# A nanobody against kinase-associated protein B

This site on kinase-associated protein B, from Bacillales, mixes hydrophobic side chains with charged ones across loops, strands and helices. A binder has to cover the greasy surface without stranding the neighbouring charges away from water.

The target sequence is: MAELQVGEVVTGIYKTGKYIGEITEIRPQHYLVRVLAVIKHPMQGDLHSPKDADVLIFHERRALSFREQANIPKQMVKPFENEVPEYMESLKEAVAKMKTELAETASEWAEMSIKAMESLEKDYKF

The starting nanobody is: EVQLLESGGGEVQPGGSLRLSCAASGSGFRFSLMSWYRQAPGKQREWVSTILDAEDISYAESVKGRFTISRDNAKNTLYLQMSSLRAEDTAVYYCARDRPDYDDDGGYYDYWGQGTLVTVKP

Predicted starting complex, target first:
């Protein structure tokens, strides 16, 4: 796979979210990517749950903030050649798309995820 | 605890096809990046493919167009459909799962299966 360069605009997948960003550093197995926009909002839920007696802990997972940097495996980074949307508009769209997809999913996880997304919307101050 | 168990390996003729499966136990499968790696005798382990979901898939150049990765989150199972197999595809194939822990920045694959052998015979 060809090496990408610092300054290149890319897409990258980080922790189940997908972002548009700019490469700021090249590392042996990763690119450091500064976030410019959100394509896919991270998935919600508890992945390695409880040290305590609770049965389930359902975690809210925020999208990376504008210009936050993330260390993304090189194989999950691809060149991006289209217009970069504005961060807040992209975040609103990513949240709306995820809520629509969750509403089409008939599961307890999807219902809990919708509640988490509604809580996050308040934090994002849409 | 997360466990990964590969299956579906075997012997096949050049040009043949095989489908590998990786059954995952434990919670959080749907949140994880999943990958296939392979290791031929005497060589270093080599990345093959990675999947987050149907829209977000990457392949090593050596397997593009011949291998297809997929997952079924309801069954906690990762797949690798291999076609047009060649002698150089002979290897032990491993599935790997990224740790979804937000704080883990040191390695992106902490869980590995024991592997399944694929042999492409002359």
């Amino acid at each position: 796979m060809a090496e990408l360069q610092v300054g290149e605009v890319v897409t990258g997948i980080y922790k189940t979210g997908k972002y548009i960003g700019e490469i700021t550093e090249i590392r042996p197995q990763h690119y450091l990517v500064r976030v410019l926009a959100v394509i896919k909002h991270p998935m919600q839920g508890d992945l390695h749950s409880p040290k305590d007696a609770d049965v389930l802990i359902f975690h809210e997972r925020r999208a990376l903030s504008f210009r936050e940097q993330a260390n993304i495996p090189k194989q999950m980074v691809k060149p991006f050649e289209n217009e970069v949307p504005e961060y807040m508009e992209s975040l609103k769209e990513a949240v709306a798309k995820m809520k629509t997809e969750l509403a089409e999913t008939a599961s307890e996880w999807a219902e809990m995820s919708i509640k988490a997304m509604e809580s996050l919307e308040k934090d994002y101050k849409f | 605890e997360v466990q990964l168990l590969e299956s579906g390996g075997g012997e096949v003729q050049p040009g043949g096809s095989l489908r590998l499966s990786c059954a995952a136990s434990g919670s959080g499968f749907r949140f994880s990046l999943m990958s296939w790696y392979r290791q031929a005798p005497g060589k270093q382990r080599e990345w093959v493919s990675t999947i987050l979901d149907a829209e977000d898939i990457s392949y090593a150049e050596s397997v593009k167009g011949r291998f297809t990765i997929s997952r079924d989150n309801a069954k906690n199972t990762l797949y690798l459909q291999m076609s047009s197999l060649r002698a150089e595809d002979t290897a032990v194939y491993y599935c790997a799962r990224d740790r979804p822990d937000y704080d883990d920045d040191g390695g992106y694959y902490d869980y590995w299966g024991q592997g399944t052998l694929v042999t492409v015979k002359p």

None of these binders has been made or tested, and every structure and binding outcome is computed. Each design is built on the best design so far.

## CDR2 and its neighbours

We begin with D to V at position 56 and D to Q at position 101. In CDR2, D56 lies against target I13 and K18 and forms salt bridges with K18 and K40, while D101 in CDR3 grazes target K15. Computed scoring places this design below the starting one. It has no reliable pose, so the loss of the aspartate's charge pairing is only a plausible cause.

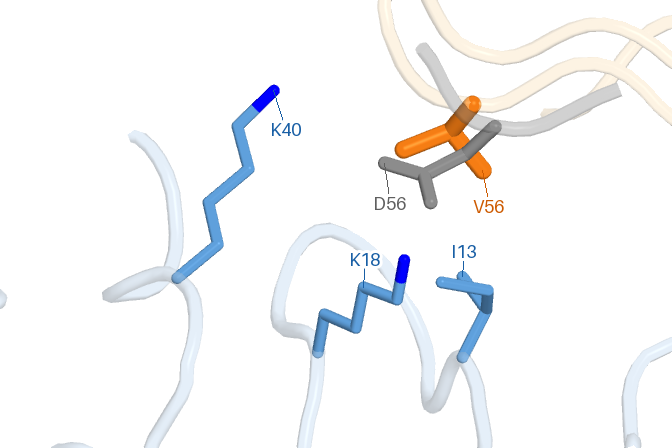
D to V at position 56 beside target I13, K18 and K40, with the old side chain gray, the new one orange and target residues blue. The close-ups each come from a single predicted structure, whose polar contacts are dashed; some don't hold up in repeat predictions, and the text doesn't count them.

Next come E to D at position 55 and Y to S at position 109. E55 pairs with target K40, and Y109 has no stable contact. Modelling suggests that the binder roughly retains its affinity, and we stay with the starting design. D55 still reaches K40, so a shorter acid apparently serves.

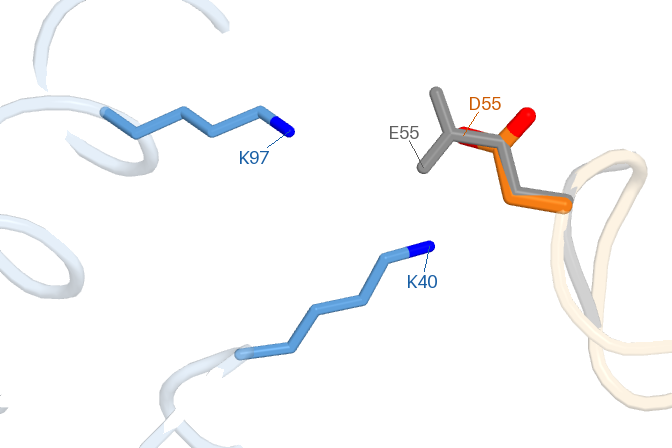
E to D at position 55, near target K40 and K97.

Now take L to Y at position 33 with D to G at position 56. L33, in CDR1, rests on target M76, and D56 is the aspartate between target K18 and K40. This variant is predicted to bind less tightly than the starting design. Again no dependable pose emerges. Both designs lacking D56 behave this way, which suggests it matters, though neither changes it alone.

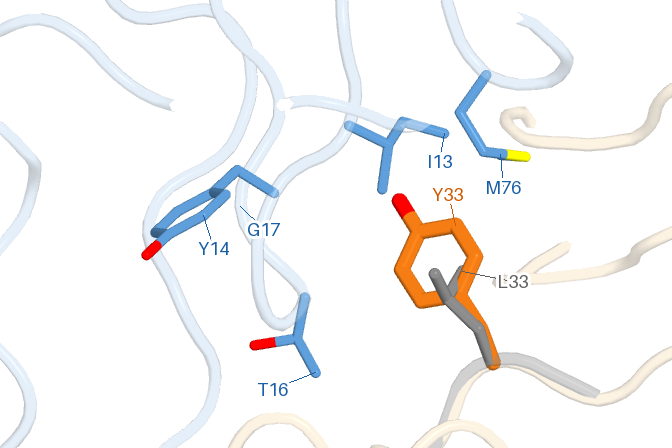
L to Y at position 33, laid onto the earlier pose, near target I13, T16 and M76.

## The CDR3 loop

In CDR3 we have P to D at position 100 and Y to G at position 102. The proline sits against target L47, the tyrosine against target Y14. Modelled in the complex, the variant looks a stronger binder and becomes the best design so far. D100 keeps the L47 contact and adds a salt bridge to target R61, while G102 has no lasting contact. The new charge pair may outweigh the lost ring, but the substitutions cannot be separated.

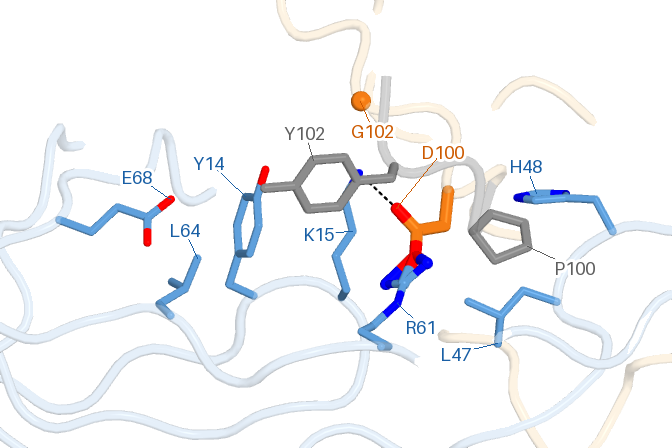
P to D at position 100 and Y to G at position 102, with target Y14, L47 and R61.

D to L at position 98 replaces an aspartate that only brushes target K15. The binder is now expected to bind more readily, and the leucine is carried forward. L98 settles against K15, probably using the hydrocarbon stretch of the lysine. The pose also shifts: binder S27 meets target W109, and binder R30 lies against target E101 and hydrogen bonds to its backbone, while binder D56 loses its bridge to K40. Some of the gain may therefore arise in CDR1.

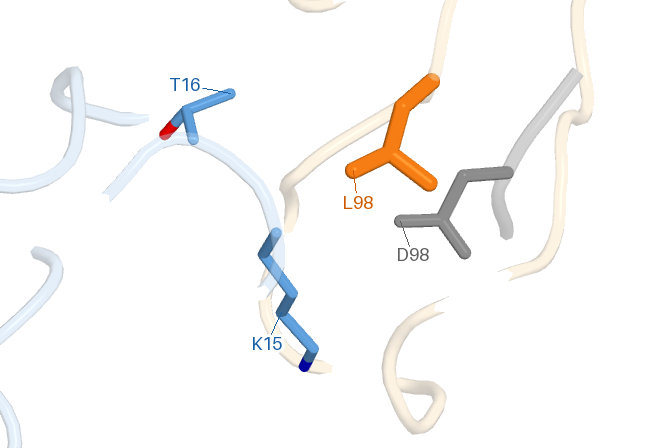
D to L at position 98, beside target K15 and T16.

Further along the loop are D to S at position 101 and D to E at position 104. Binder D101 now leans on target H48, and D104 has no steady partner. Predicted affinity decreases relative to the best design so far. The serine scarcely reaches H48, and the new glutamate stays free. Binder Y108 gains contact with target P73, but R30 loses its backbone hydrogen bond, and the losses may count for more.

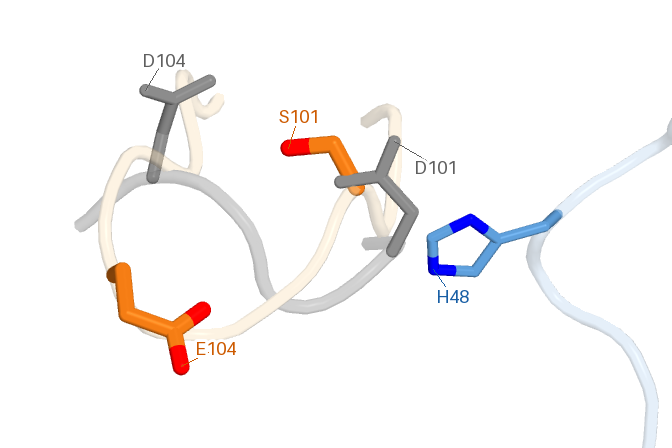
D to S at position 101 and D to E at position 104, with target H48 and the old binder laid onto the new pose.

## CDR1, CDR2 and the surfaces they face

Consider L to H at position 33 with I to W at position 57. L33 at this point skims target I13, K15 and T16, and the backbone of I57 hydrogen bonds to target K78. The calculation ranks this pair below the best design so far. W57 keeps the backbone bond, and H33 meets target I13 and M76 and bonds to the K15 backbone. But the binder moves, taking S27 and R30 off target W109 and E101, which may cost more than the histidine gains.

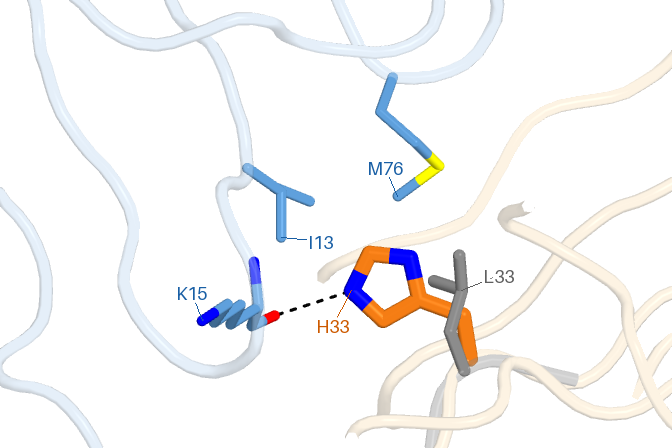
L to H at position 33, with target I13, K15 and M76 and the old binder laid onto the new pose.

Another design combines L to Y at position 52 with D to F at position 105. L52 nestles among target I13, T16 and K40, whereas D105 holds no contact. Modelling indicates a loss of affinity. Y52 bonds to the T16 backbone but leaves K40, and F105 merely grazes target H30 and N71. Binder S27 and R30 again lose their hold on W109 and E101, perhaps because the added bulk displaces the binder.

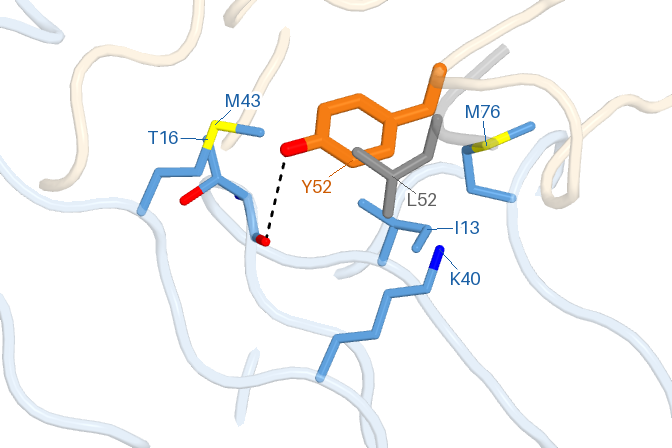
L to Y at position 52, among target I13, T16 and K40.

Then we have F to Y at position 31 and L to M at position 52. F31 sits in a largely hydrophobic patch of target M43, M98, E101, L102 and W109, and L52 touches target I13, T16 and K40. The variant is predicted to bind far less tightly than the best design so far. In a shifted pose, Y31 retains only M43 and W109, M52 loses K40, and binder R30 parts from target E101 and E104. The patch may accommodate a hydroxyl poorly, though the methionine could share the blame.

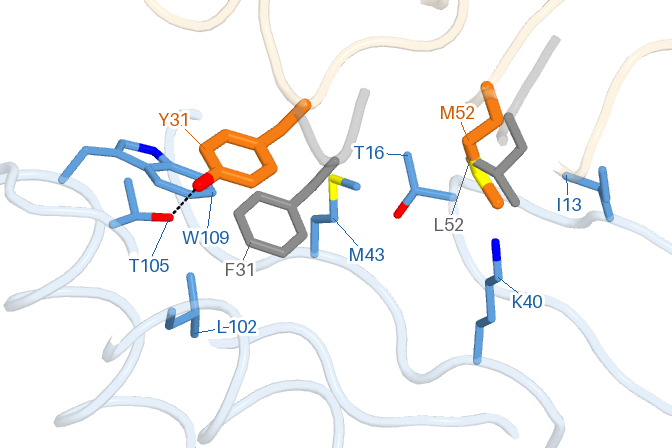
F to Y at position 31 and L to M at position 52, with target I13, T16, K40, M43, L102 and W109.

I to T at position 57 comes with Y to E at position 108. I57 bonds through its backbone to target K78, and Y108 currently has no stable contact. In the modelled complex this appears a stronger binder, so both substitutions are kept. T57 makes the same bond and E108 finds no partner, so the contacts do not explain the gain.

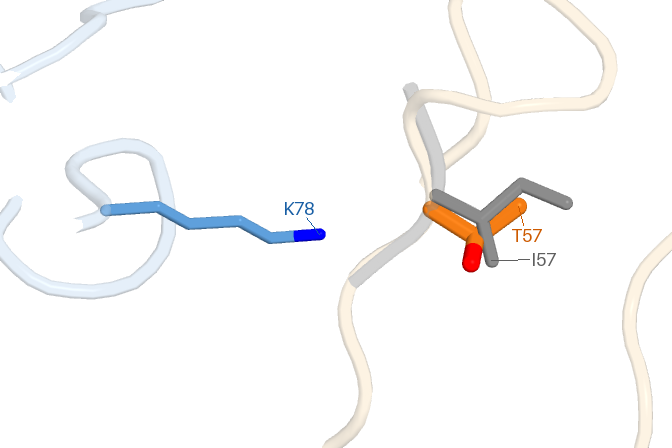
I to T at position 57, beside target K78.

The next pair is F to R at position 31 and L to F at position 98. F31 occupies the patch around target M43 and W109, and L98 lies along target K15. The binder is now predicted to bind less readily. R31 turns to the target loop, bonding to the G45 backbone and pairing with D46, but it comes close to the like charge of R61. F98 loses K15. Giving up hydrophobic contact at either position could account for the drop.

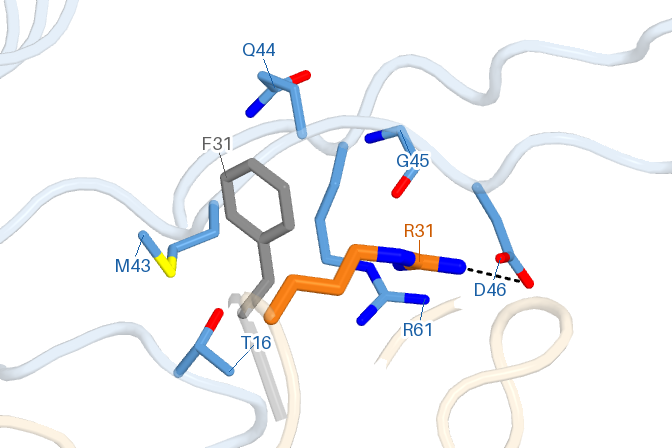
F to R at position 31, near target M43, G45, D46 and R61, with the old binder laid onto the new pose.

T to I at position 57 restores the original residue, alongside G to D at position 107. T57 has the backbone bond to target K78, and G107 has no steady contact. Computed affinity about matches the best design so far, which stays unchanged. D107 is unengaged, and the K78 bond persists, as one expects of a main-chain interaction. This hints that the earlier gain owed more to position 108, without isolating it.

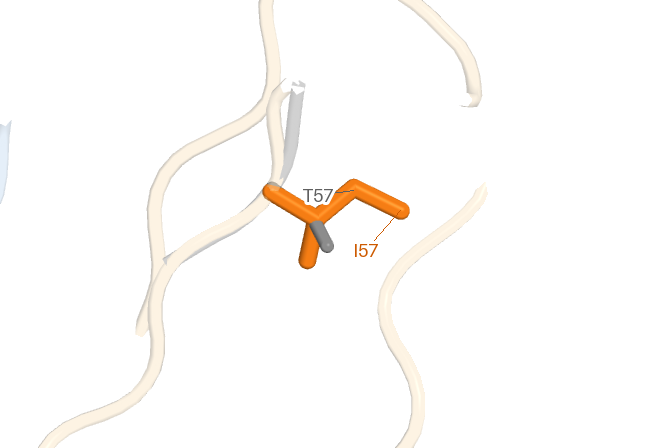
T to I at position 57, with no target residue close enough to draw.

Now pair F to G at position 31 with S to L at position 58. F31 fills the target's M43 and W109 patch, and S58 hydrogen bonds to the backbone of target Q75. Scoring of the model puts it below the best design so far. L58 contacts target M76 and K78, but G31 hardly reaches T16 and M43. Binder E55 and D56 gain salt bridges in the shifted pose, seemingly too little to replace the ring.

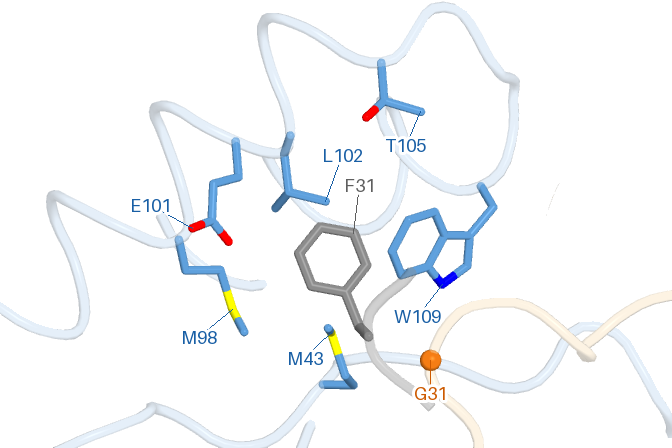
F to G at position 31, facing target M43, M98, E101, L102 and W109.

## Around the target's D46 loop

Back in CDR3 are R to Y at position 97 and D to Q at position 100. R97 forms a salt bridge with target D46, and D100 in the current pose lightly touches target T16, M43, G45 and D46. The modelling suggests that affinity falls. Q100 hydrogen bonds widely, to target K15, T16, M43, D46 and R61, yet Y97 holds nothing and binder F31 slips from target M98. The neutral bonds probably fail to repay the lost charge pair and the disturbed CDR1.

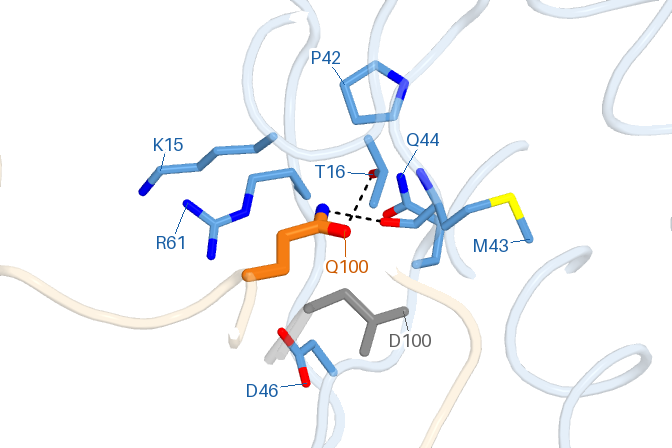
D to Q at position 100, among target K15, T16, M43, D46 and R61.

In CDR1, S to E at position 27 accompanies F to G at position 31. Both old residues touch target W109, with F31 covering the surrounding patch too. The prediction is for much weaker binding than the best design so far. G31 again makes only glancing contact, and E27 ends up near the like charge of target D46. Repulsion plausibly compounds the loss of the ring.

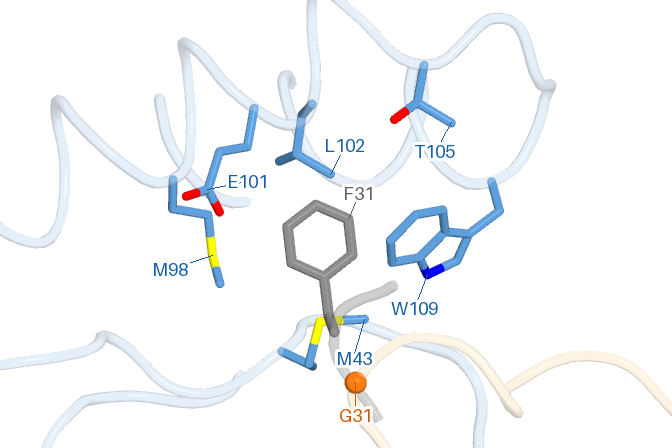
F to G at position 31, with target M43, M98, E101, L102 and W109.

## The CDR2 rim and the helical patch

A to E at position 54 changes a CDR2 residue with no stable target contact. The modelled variant seems no different as a binder, and the alanine stays. E54 is equally unengaged, presumably facing solvent.

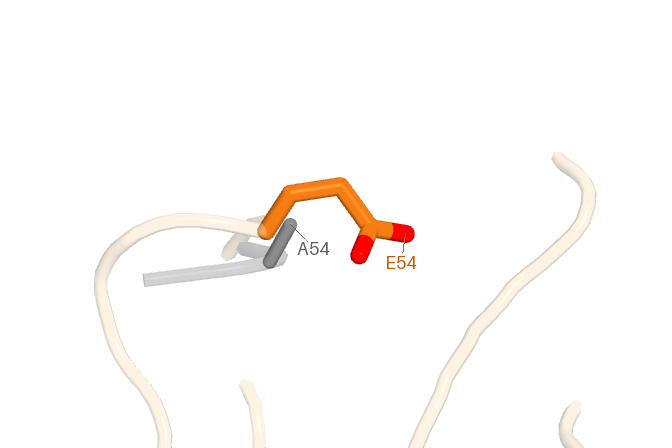
A to E at position 54, with no target residue near enough to show.

F to L at position 31 changes only the residue lying against target M43, M98, E101, L102 and W109. The binder is now expected to bind less readily. L31 reaches just M43 and G45, leaving the helical residues as the pose shifts. This isolates position 31 and suggests that hydrophobicity alone is insufficient: the size and flat face of the phenyl ring seem to matter.

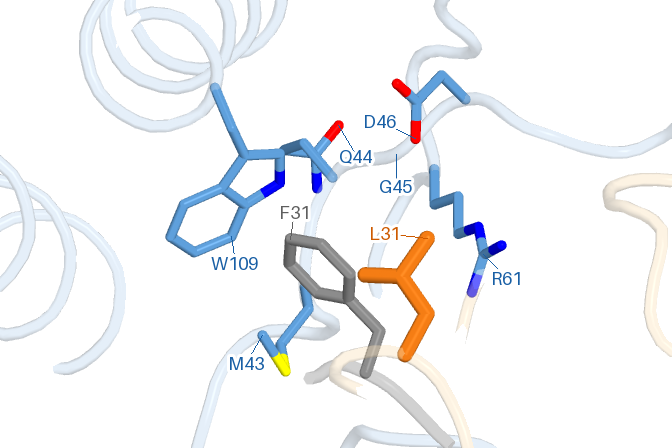
F to L at position 31, near target M43, G45 and W109, with the old binder laid onto the new pose.

S to A at position 58 is paired with D to Y at position 110. S58 bonds to the backbone of target Q75, and D110 has no lasting contact. Predicted affinity increases over the best design so far, and both substitutions are kept. A58 only brushes target Q75 and M76, and Y110 has no steady partner. Elsewhere, the backbone of binder D101 gains a hydrogen bond to target H59, while binder Y111 loses its bond to target D46. These contacts offer no clear explanation.

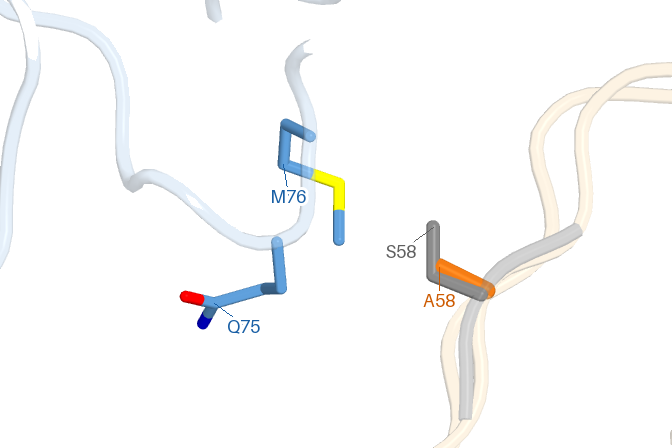
S to A at position 58, beside target Q75 and M76.

## The whole interface

That design is the best overall, with a confidently modelled interface and predicted binding far better than at the start. It carries T57, A58, L98, D100, G102, E108 and Y110.

Its sequence is: EVQLLESGGGEVQPGGSLRLSCAASGSGFRFSLMSWYRQAPGKQREWVSTILDAEDTAYAESVKGRFTISRDNAKNTLYLQMSSLRAEDTAVYYCARLRDDGDDDGGEYYYWGQGTLVTVKP

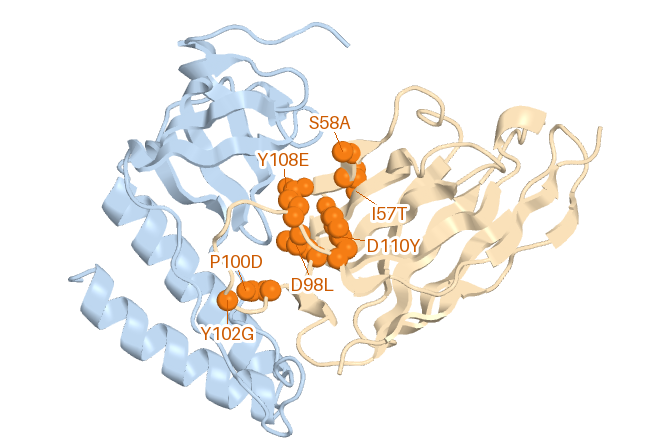
The final complex, with the target pale blue, the binder pale orange and side chains that differ from the start as orange spheres.

In CDR1, the predictions favor phenylalanine at position 31, against target M43, M98, E101, L102 and W109. Beside it, binder S27 rests on W109 and R30 pairs with E101. Every design replacing F31 fares worse, though only leucine is tested alone.

In CDR2, they favor leucine at 52 against target I13, T16 and K40, with acids at 53 and 56 for target K40 and K18. Position 57 holds target K78 through its backbone with every side chain tried. Binder W47 and T50, never varied, cover target M76.

In CDR3, they favor leucine at 98 along target K15, surrounded by complementary charges: binder R97 for target D46, D100 for R61, and D104 for K15 and R61.

The predictions disfavor designs that remove D56 or R97, put larger rings at 33, 52 or 98, or bring like charges near target D46 or R61, although this evidence comes from paired substitutions. New hydrogen bonds do not appear to compensate when CDR1 loses its seat on the target's helices.